User: The target is the C-terminal domain of sporulation initiation factor Spo0A, from Eubacteriales.

Target sequence: MSMRNIYRKIAKEHGITASEVKREMQGAIDYVYNKIDKSESEKIMQESIPRKGGIPTTEEFIKSLAHKIKR

Starting antibody Fv, with heavy (HC) and light (LC) chains each numbered sequentially: VH: QVQLVQSGAEVKKPGASVKVSCKAFGYIFLFYYIHWVRQAPGQGLEWVGWINPLSGDTRYAQKFQGRVTMTRDTSISTAYMELSRLRSDDTAVYYCARSFLRFSAHQIHYWGQGTMVTVSS VL: DIQMTQSPSSVSASVGDRVTIACQASQSISRSLNWYQQRPGKAPQLLIYKASNLKSGVPSRFSGSGSGTDFTLTINSLQPEDFATYYCQQYSSSTFTFGGGTKLEIK

The predicted pose of the binder on its target:
């Protein structure tokens, strides 16, 4: 399922826009990556998620989780 | 096909602990809070707390502080609620339910089937 | 924790009636209030979110209003399937609270 379809499905369910869904999901990721008081296991997990920037995009994060489940 | 499936009924004695599970299907577990809500027989709904599966953060209603622990296992998309030092007035159906991560909208939607916990001597 | 007071605790009404259920918060919650319907033997279902927005699939005979501390749920032209218990729920703080419920019974 594409990221666009994921956002649209959640958006329809909650009566908000796909852009709002994308922003909220990314905001949740940003929050956990920007937390100061992280456990060591949290740090290791966060560093394991491939990304082009300092914080993974929602797509990068979800793609990484799907790959880990299959392996 | 969003579904929350809870563990089976429990019978406990006063002073014991109970741990109820809630397995999520059909959605991205990490992006939805899991709430626990209980209902004593013939009584109203009582919010117990929530867990954010992504961060592991929790919040509990004041009356449950120190007796409840909410956890999750993200590898099996399962949330848990453990309630300790059980009393007879903890007898209730315990529901899990989800809401999206947007604080301002906190729509608790899609409820599990409920788990009856009976506390009797 | 923010206290939520519902009134009345029960109401008897007939099919076709208009019913109004009130909910009062112990402090201002702006519009951070949801309404739920619970039919006997079932889990609650969300009806209205953010005080006045109908959840998808909820009939238009349901409406919600209010802001601050005083909120109402109105059911126009009551139908047989509407006989249930109704709960308000605040989410203004990080700890949530349900109202005590209003049982809607057939007269």
């Amino acid at each position: 399922m594409s990221m666009r379809n994921i956002y649209r499905k959640i958006a329809k369910e909650h009566g908000i826009t796909a852009s709002e869904v994308k922003r909220e999901m990314q905001g949740a990721i940003d929050y956990v990556y920007n937390k100061i008081d992280k456990s060591e296991s949290e740090k290791i997990m966060q560093e394991s998620i491939p990304r082009k920037g300092g914080i993974p995009t929602t797509e990068e994060f979800i793609k990484s989780l799907a790959h880990k489940i299959k392996r | 096909q969003v579904q929350l499936v809870q563990s089976g009924a429990e019978v406990k004695k006063p002073g014991a602990s109970v741990k109820v599970s809630c397995k999520a299907f059909g959605y991205i577990f990490l992006f939805y809070y899991i709430h626990w809500v209980r209902q004593a027989p013939g009584q109203g709904l009582e919010w117990v707390g929530w867990i954010n599966p992504l961060s592991g953060d929790t919040r509990y209603a004041q009356k449950f502080q120190g007796r409840v622990t909410m956890t999750r296992d993200t590898s099996i998309s399962t949330a848990y609620m453990e309630l300790s030092r059980l009393r007879s007035d903890d007898t209730a159906v315990y529901y899990c339910a989800r809401s999206f991560l947007r604080f301002s909208a906190h729509q608790i939607h899609y409820w599990g089937q409920g788990t009856m916990v009976t506390v009797s001597s | 924790d923010i206290q939520m007071t519902q009134s009345p605790s029960s109401v008897s009404a007939s099919v076709g009636d208009r019913v109004t259920i009130a909910c009062q918060a112990s402090q201002s919650i702006s519009r951070s209030l949801n309404w739920y319907q619970q039919r006997p033997g079932k889990a609650p279902q969300l009806l209205i979110y953010k005080a006045s927005n109908l959840k998808s699939g909820v009939p238009s005979r349901f409406s919600g209003s209010g802001s601050g501390t005083d909120f109402t749920l109105t059911i126009n032209s009551l139908q047989p399937e509407d006989f249930a218990t109704y709960y308000c729920q605040q989410y203004s703080s990080s700890t949530f609270t349900f109202g005590g419920g209003t049982k809607l019974e057939i007269k």

Expert: All structures and binding changes here are computational predictions, not experimental observations.

User: The first trial combines HC L54W and S55R in CDR-H2 with HC F100L in CDR-H3. What happens?

Expert: The result is a large predicted loss. In the starting design, HC L54 rests against target A28, V32 and F61, HC F100 covers target I10, H14, V21 and M25, and HC S55 only grazes the surface. The variant has no reliable pose, so the damage cannot be traced to one swap. The starting design remains the parent sequence, on which further swaps are made.

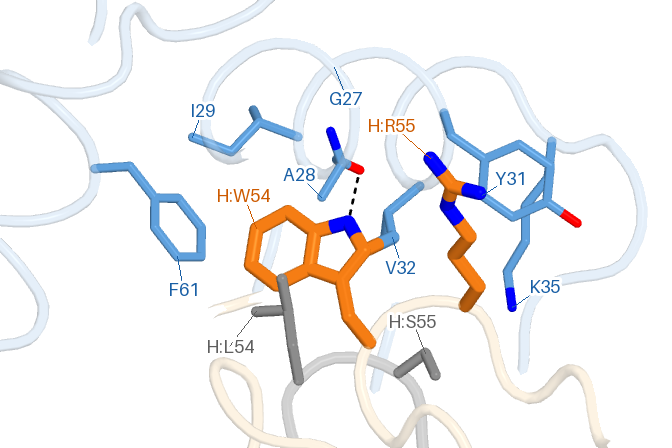
HC L54W and S55R near target A28, V32 and F61, with old side chains gray, new ones orange and target residues blue. Only one of the repeated predictions is pictured each time, with dashes for its possible hydrogen bonds; a bond that most other predictions lack is treated as absent in the text.

User: What about HC F31Y, L54V and Y110M, one in each heavy-chain CDR?

Expert: Together they are predicted to be very harmful. HC F31 normally sits among target M25, I29, F61 and I62, a hydrophobic patch it partly shares with HC L54, while HC Y110 just brushes target E13. Disturbing that patch may be the cause, but the variant cannot be placed with confidence.

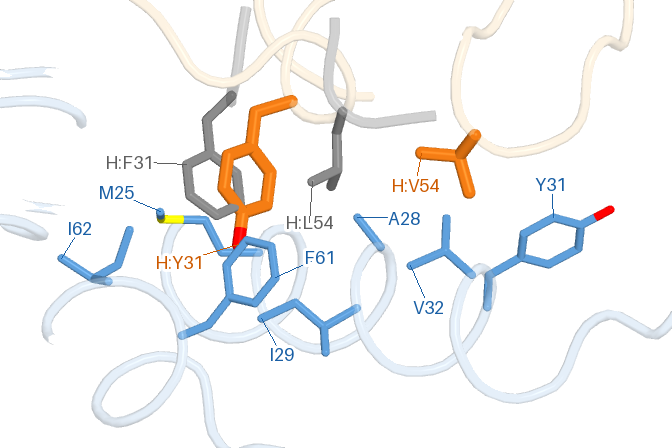
HC F31Y and L54V beside target M25, I29, V32 and F61.

User: And HC S55I alone?

Expert: That is a predicted loss. Serine lightly touches target V32, K35 and E42, whereas isoleucine settles against V32. The added hydrophobic contact does not explain the result, though a small polar residue may better suit this partly charged edge.

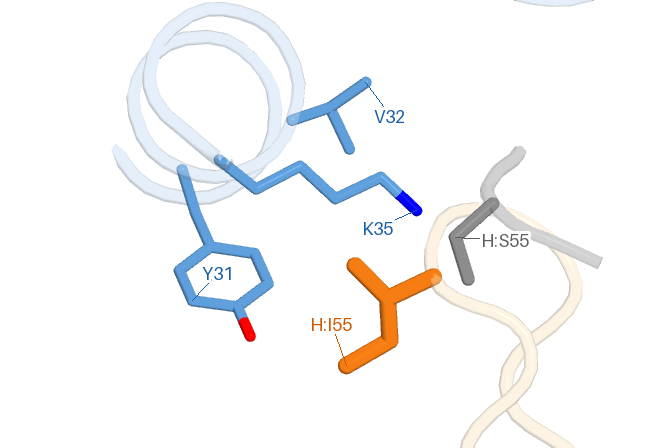
HC S55I with target Y31, V32 and K35.

User: How does LC K55V, in CDR-L2, fare?

Expert: It is predicted to be harmless, with no real gain. The lysine's hydrogen bond to the target E13 backbone disappears, and valine makes no lasting contact. Elsewhere, HC R102 gains a salt bridge to target E24, which may compensate. The swap is not carried forward.

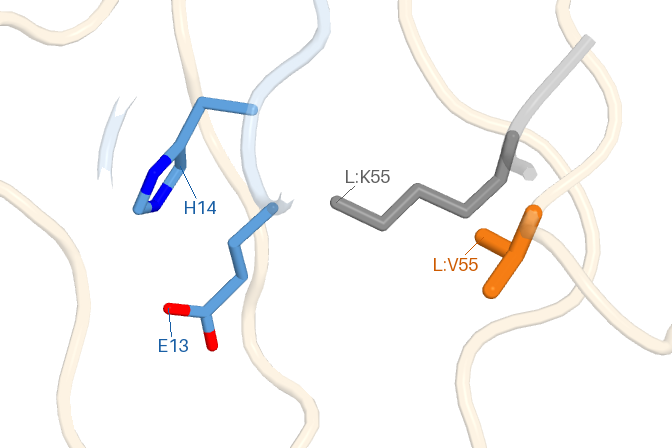
LC K55V near target E13 and H14.

User: What does HC F31V do in CDR-H1?

Expert: It brings a large predicted loss. No dependable pose emerges once the phenyl ring is gone. Valine is still hydrophobic, but is probably too short to span target M25, I29, F61 and I62.

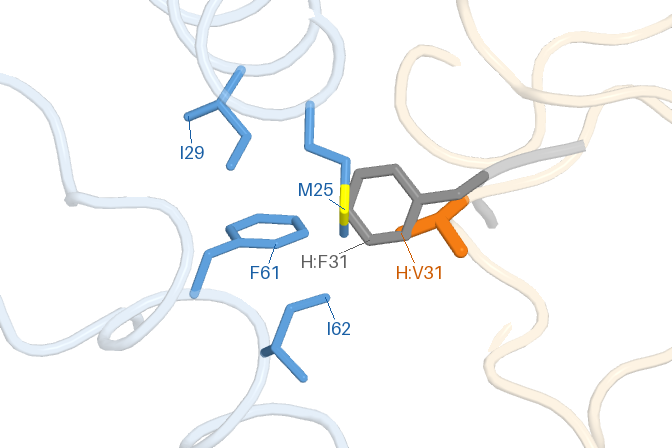
HC F31V among target M25, I29, F61 and I62.

User: Suppose CDR-H1 takes HC I28L, L30D and Y32E together.

Expert: The combination is predicted to be harmful. HC residue 28 shifts from target I6 and I62 to I10. HC D30 keeps the leucine's contact with target L65 but loses F61, and HC E32 gives up the tyrosine's faint contacts with target I10, E13 and H14.

New contacts form elsewhere, including a hydrogen bond from HC H109 to target H14, but target E13 loses its salt bridge with HC R98 and its hydrogen bond with LC K55. Carboxylates plausibly fit poorly beside a hydrophobic patch and a glutamate, although no swap is isolated here.

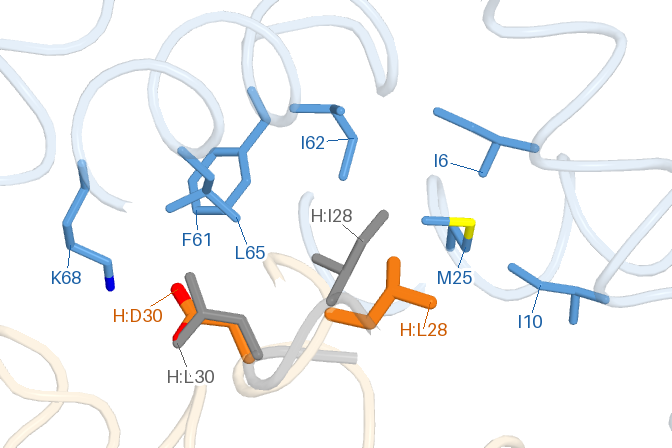
HC L30D and I28L near target I6, I10, F61 and L65.

User: What about HC F31D?

Expert: A large predicted loss follows, and the variant has no trustworthy pose. Aspartate would remove the ring and put a charge against target M25, I29, F61 and I62, whose nonpolar side chains likely cannot repay the cost of stripping away its water.

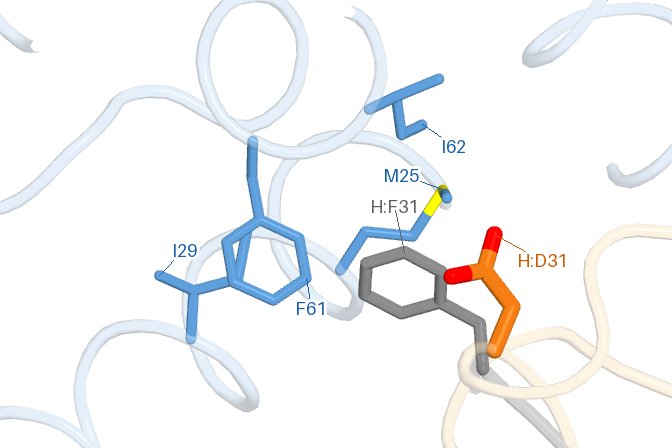
HC F31D laid onto the parent sequence's pose, with target M25, I29, F61 and I62.

User: And HC R102K, in CDR-H3?

Expert: This swap is predicted to be helpful. Arginine only skims target E24, while lysine lies against it. Both are positive, so the benefit may come from how the slimmer side chain fits this acidic stretch of helix. The variant becomes the parent sequence.

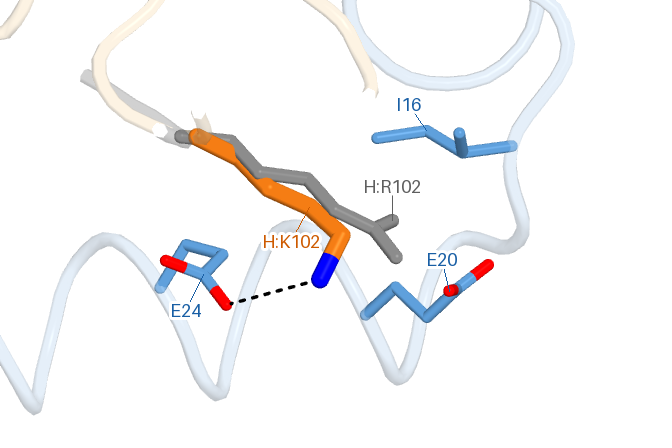
HC R102K beside target I16, E20 and E24.

User: In the same loop, what does HC F100M do?

Expert: It is predicted to be very harmful. In the parent sequence, phenylalanine reaches target I10, H14, V21, E24 and M25, but methionine retains only I10 and H14. The broad, rigid ring seems to bridge neighboring helices in a way the flexible chain does not.

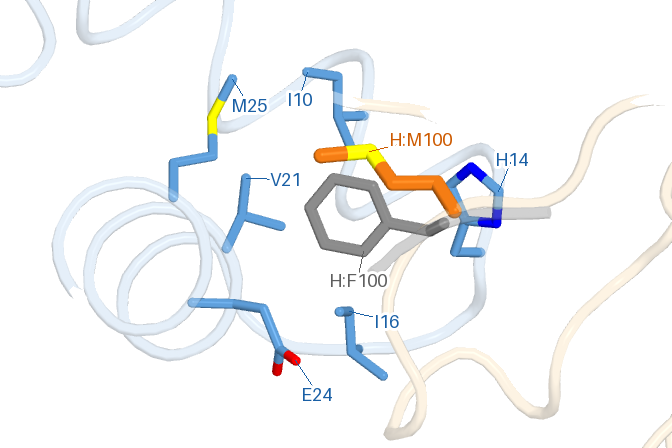
HC F100M with target I10, H14, V21 and M25.

User: How about HC I28V and F31I in CDR-H1, plus HC A105D in CDR-H3?

Expert: The predicted loss is large. Beforehand, HC I28 touches target I62, HC F31 fills its hydrophobic patch, and HC A105 grazes target H14. The new contacts are too uncertain to describe. Losing the ring is a reasonable suspect given HC F31V, but the other swaps may contribute.

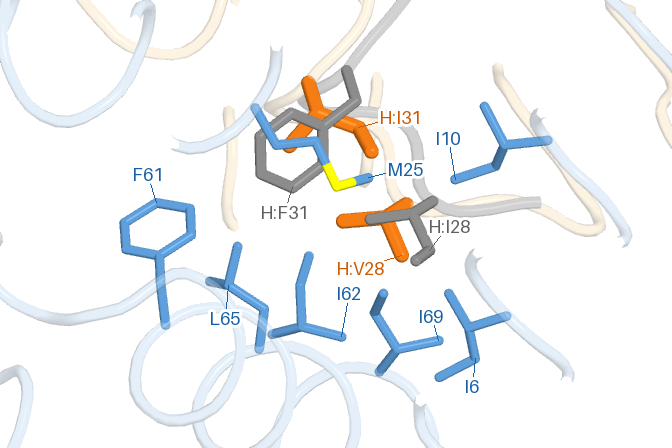
HC F31I and I28V near target I6, M25, F61 and I62.

User: What happens with HC F31Y by itself?

Expert: Even this conservative swap gives a large predicted loss. Tyrosine keeps the contacts with target M25, I29, F61 and I62 and adds a hydrogen bond to the M25 backbone, while HC L54 loses touch with target I29. Those changes hardly account for so large an effect. Perhaps burying the hydroxyl, or making room for it, costs more than the bond returns.

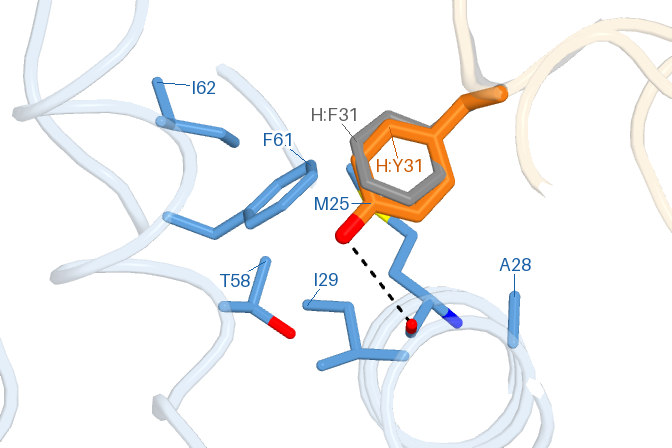
HC F31Y among target M25, I29, F61 and I62.

User: Take HC D57L in CDR-H2 with HC F100S and Y110R in CDR-H3.

Expert: That set is predicted to be very harmful, and no convincing pose remains. Leucine's side chain cannot reproduce the hydrogen bond from HC D57 to target Y31, and serine is far too small to cover the surface under HC F100. HC Y110 has only a glancing contact with target E13 to lose. The missing ring would fit the HC F100M result, though blame cannot be apportioned.

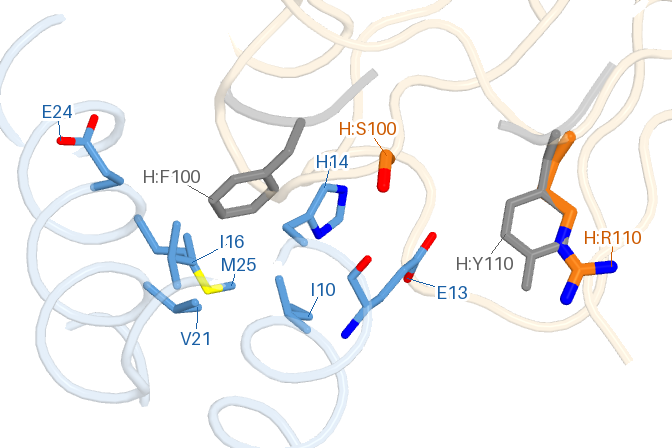
HC F100S and Y110R laid onto the parent sequence's pose, near target I10, E13, H14 and V21.

User: And HC F31Y, L54W and A105Q?

Expert: They give a large predicted loss. HC F31 and L54 share target I29 and F61 in the parent sequence, so enlarging both could crowd that patch, while HC A105 lies off by target H14. With no reliable pose this stays an inference, and HC F31Y alone is already very harmful in the predictions.

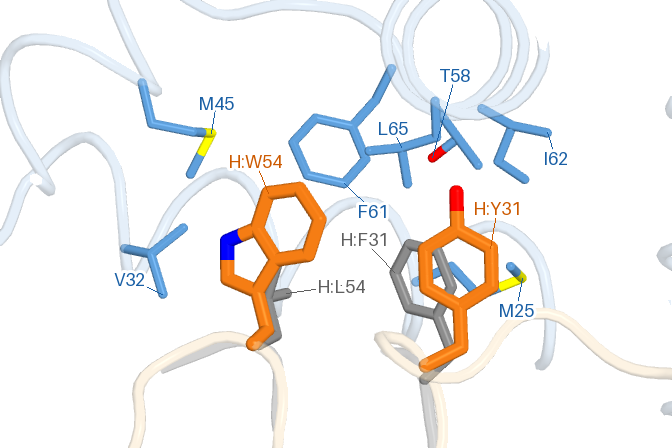
HC L54W and F31Y laid onto the parent sequence's pose, with target M25, V32, F61 and I62.

User: What about HC I28L, N52L and Q107M, in CDR-H1, H2 and H3 respectively?

Expert: This trial is a predicted gain, and all three swaps join the parent sequence. HC residue 28 trades its contact with target I62 for light touches across I6, I10, M25 and I62. HC residue 52 has no steady contact before or after. HC M107 stays against target H14 but lacks the glutamine's hydrogen bond to that backbone.

Meanwhile, the unchanged HC L101 comes to rest on target E24 and M25. The benefit may therefore be indirect, through a better-seated CDR-H3, and no single swap can be credited.

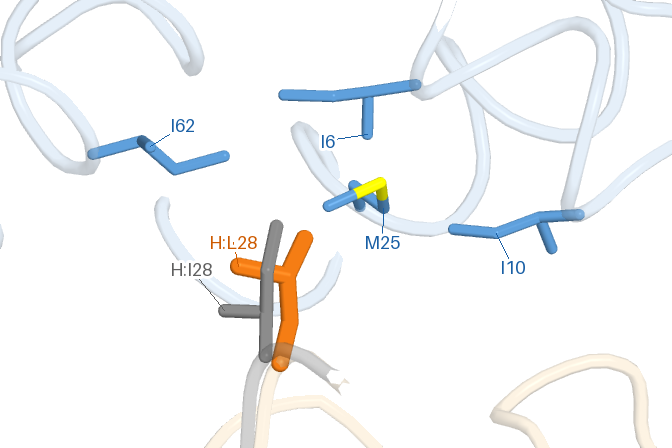
HC I28L with target I6, I10, M25 and I62.

User: How do HC K102L and H109D in CDR-H3 fare with LC S93G in CDR-L3?

Expert: They are predicted to be harmful and are not kept. HC K102 forms a salt bridge with target E20 and lies against E24, and leucine does neither. HC H109 has no stable contact, but aspartate there puts a negative charge close to target E13. LC residue 93 makes no lasting contact either way. Poorer charge complementarity is the likely explanation, although the swaps are not separated.

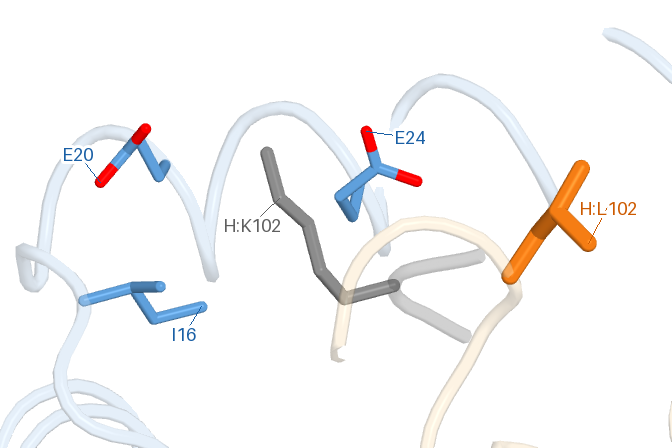
HC K102L beside target I16, E20 and E24.

User: Which design is best overall?

Expert: The one carrying HC I28L, N52L, R102K and Q107M, a large predicted gain over the start with a confidently modelled interface.

Final sequence: VH: QVQLVQSGAEVKKPGASVKVSCKAFGYLFLFYYIHWVRQAPGQGLEWVGWILPLSGDTRYAQKFQGRVTMTRDTSISTAYMELSRLRSDDTAVYYCARSFLKFSAHMIHYWGQGTMVTVSS VL: DIQMTQSPSSVSASVGDRVTIACQASQSISRSLNWYQQRPGKAPQLLIYKASNLKSGVPSRFSGSGSGTDFTLTINSLQPEDFATYYCQQYSSSTFTFGGGTKLEIK

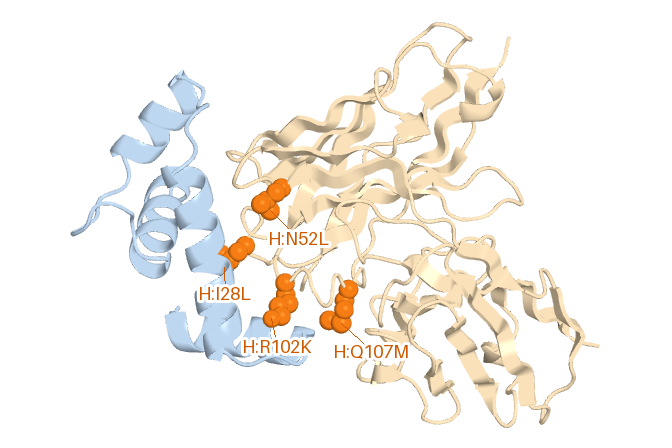
The final complex, with the target pale blue, the binder pale orange and side chains that differ from the start as orange spheres.

User: What does this target want from a binder?

Expert: The predictions favor a closely fitted hydrophobic core, with phenylalanine at HC 31 against target M25, I29, F61 and I62, and at HC 100 across target I10, H14, V21 and M25. Leucines at HC 30, 54 and 101 extend that surface, and HC M107 lies against target H14.

Around the core, they favor positive side chains facing the target's glutamates, with HC R98 at E13 and HC K102 at E20 and E24. HC D57 supplies a hydrogen bond to target Y31, and serine is preferred over isoleucine at HC 55.

They disfavor a smaller, charged or hydroxyl-bearing residue at HC 31 and the loss of the ring at HC 100. With less certainty, since the evidence comes from combined swaps, they also argue against resizing HC L54 or adding acidic residues near the hydrophobic patch or target E13.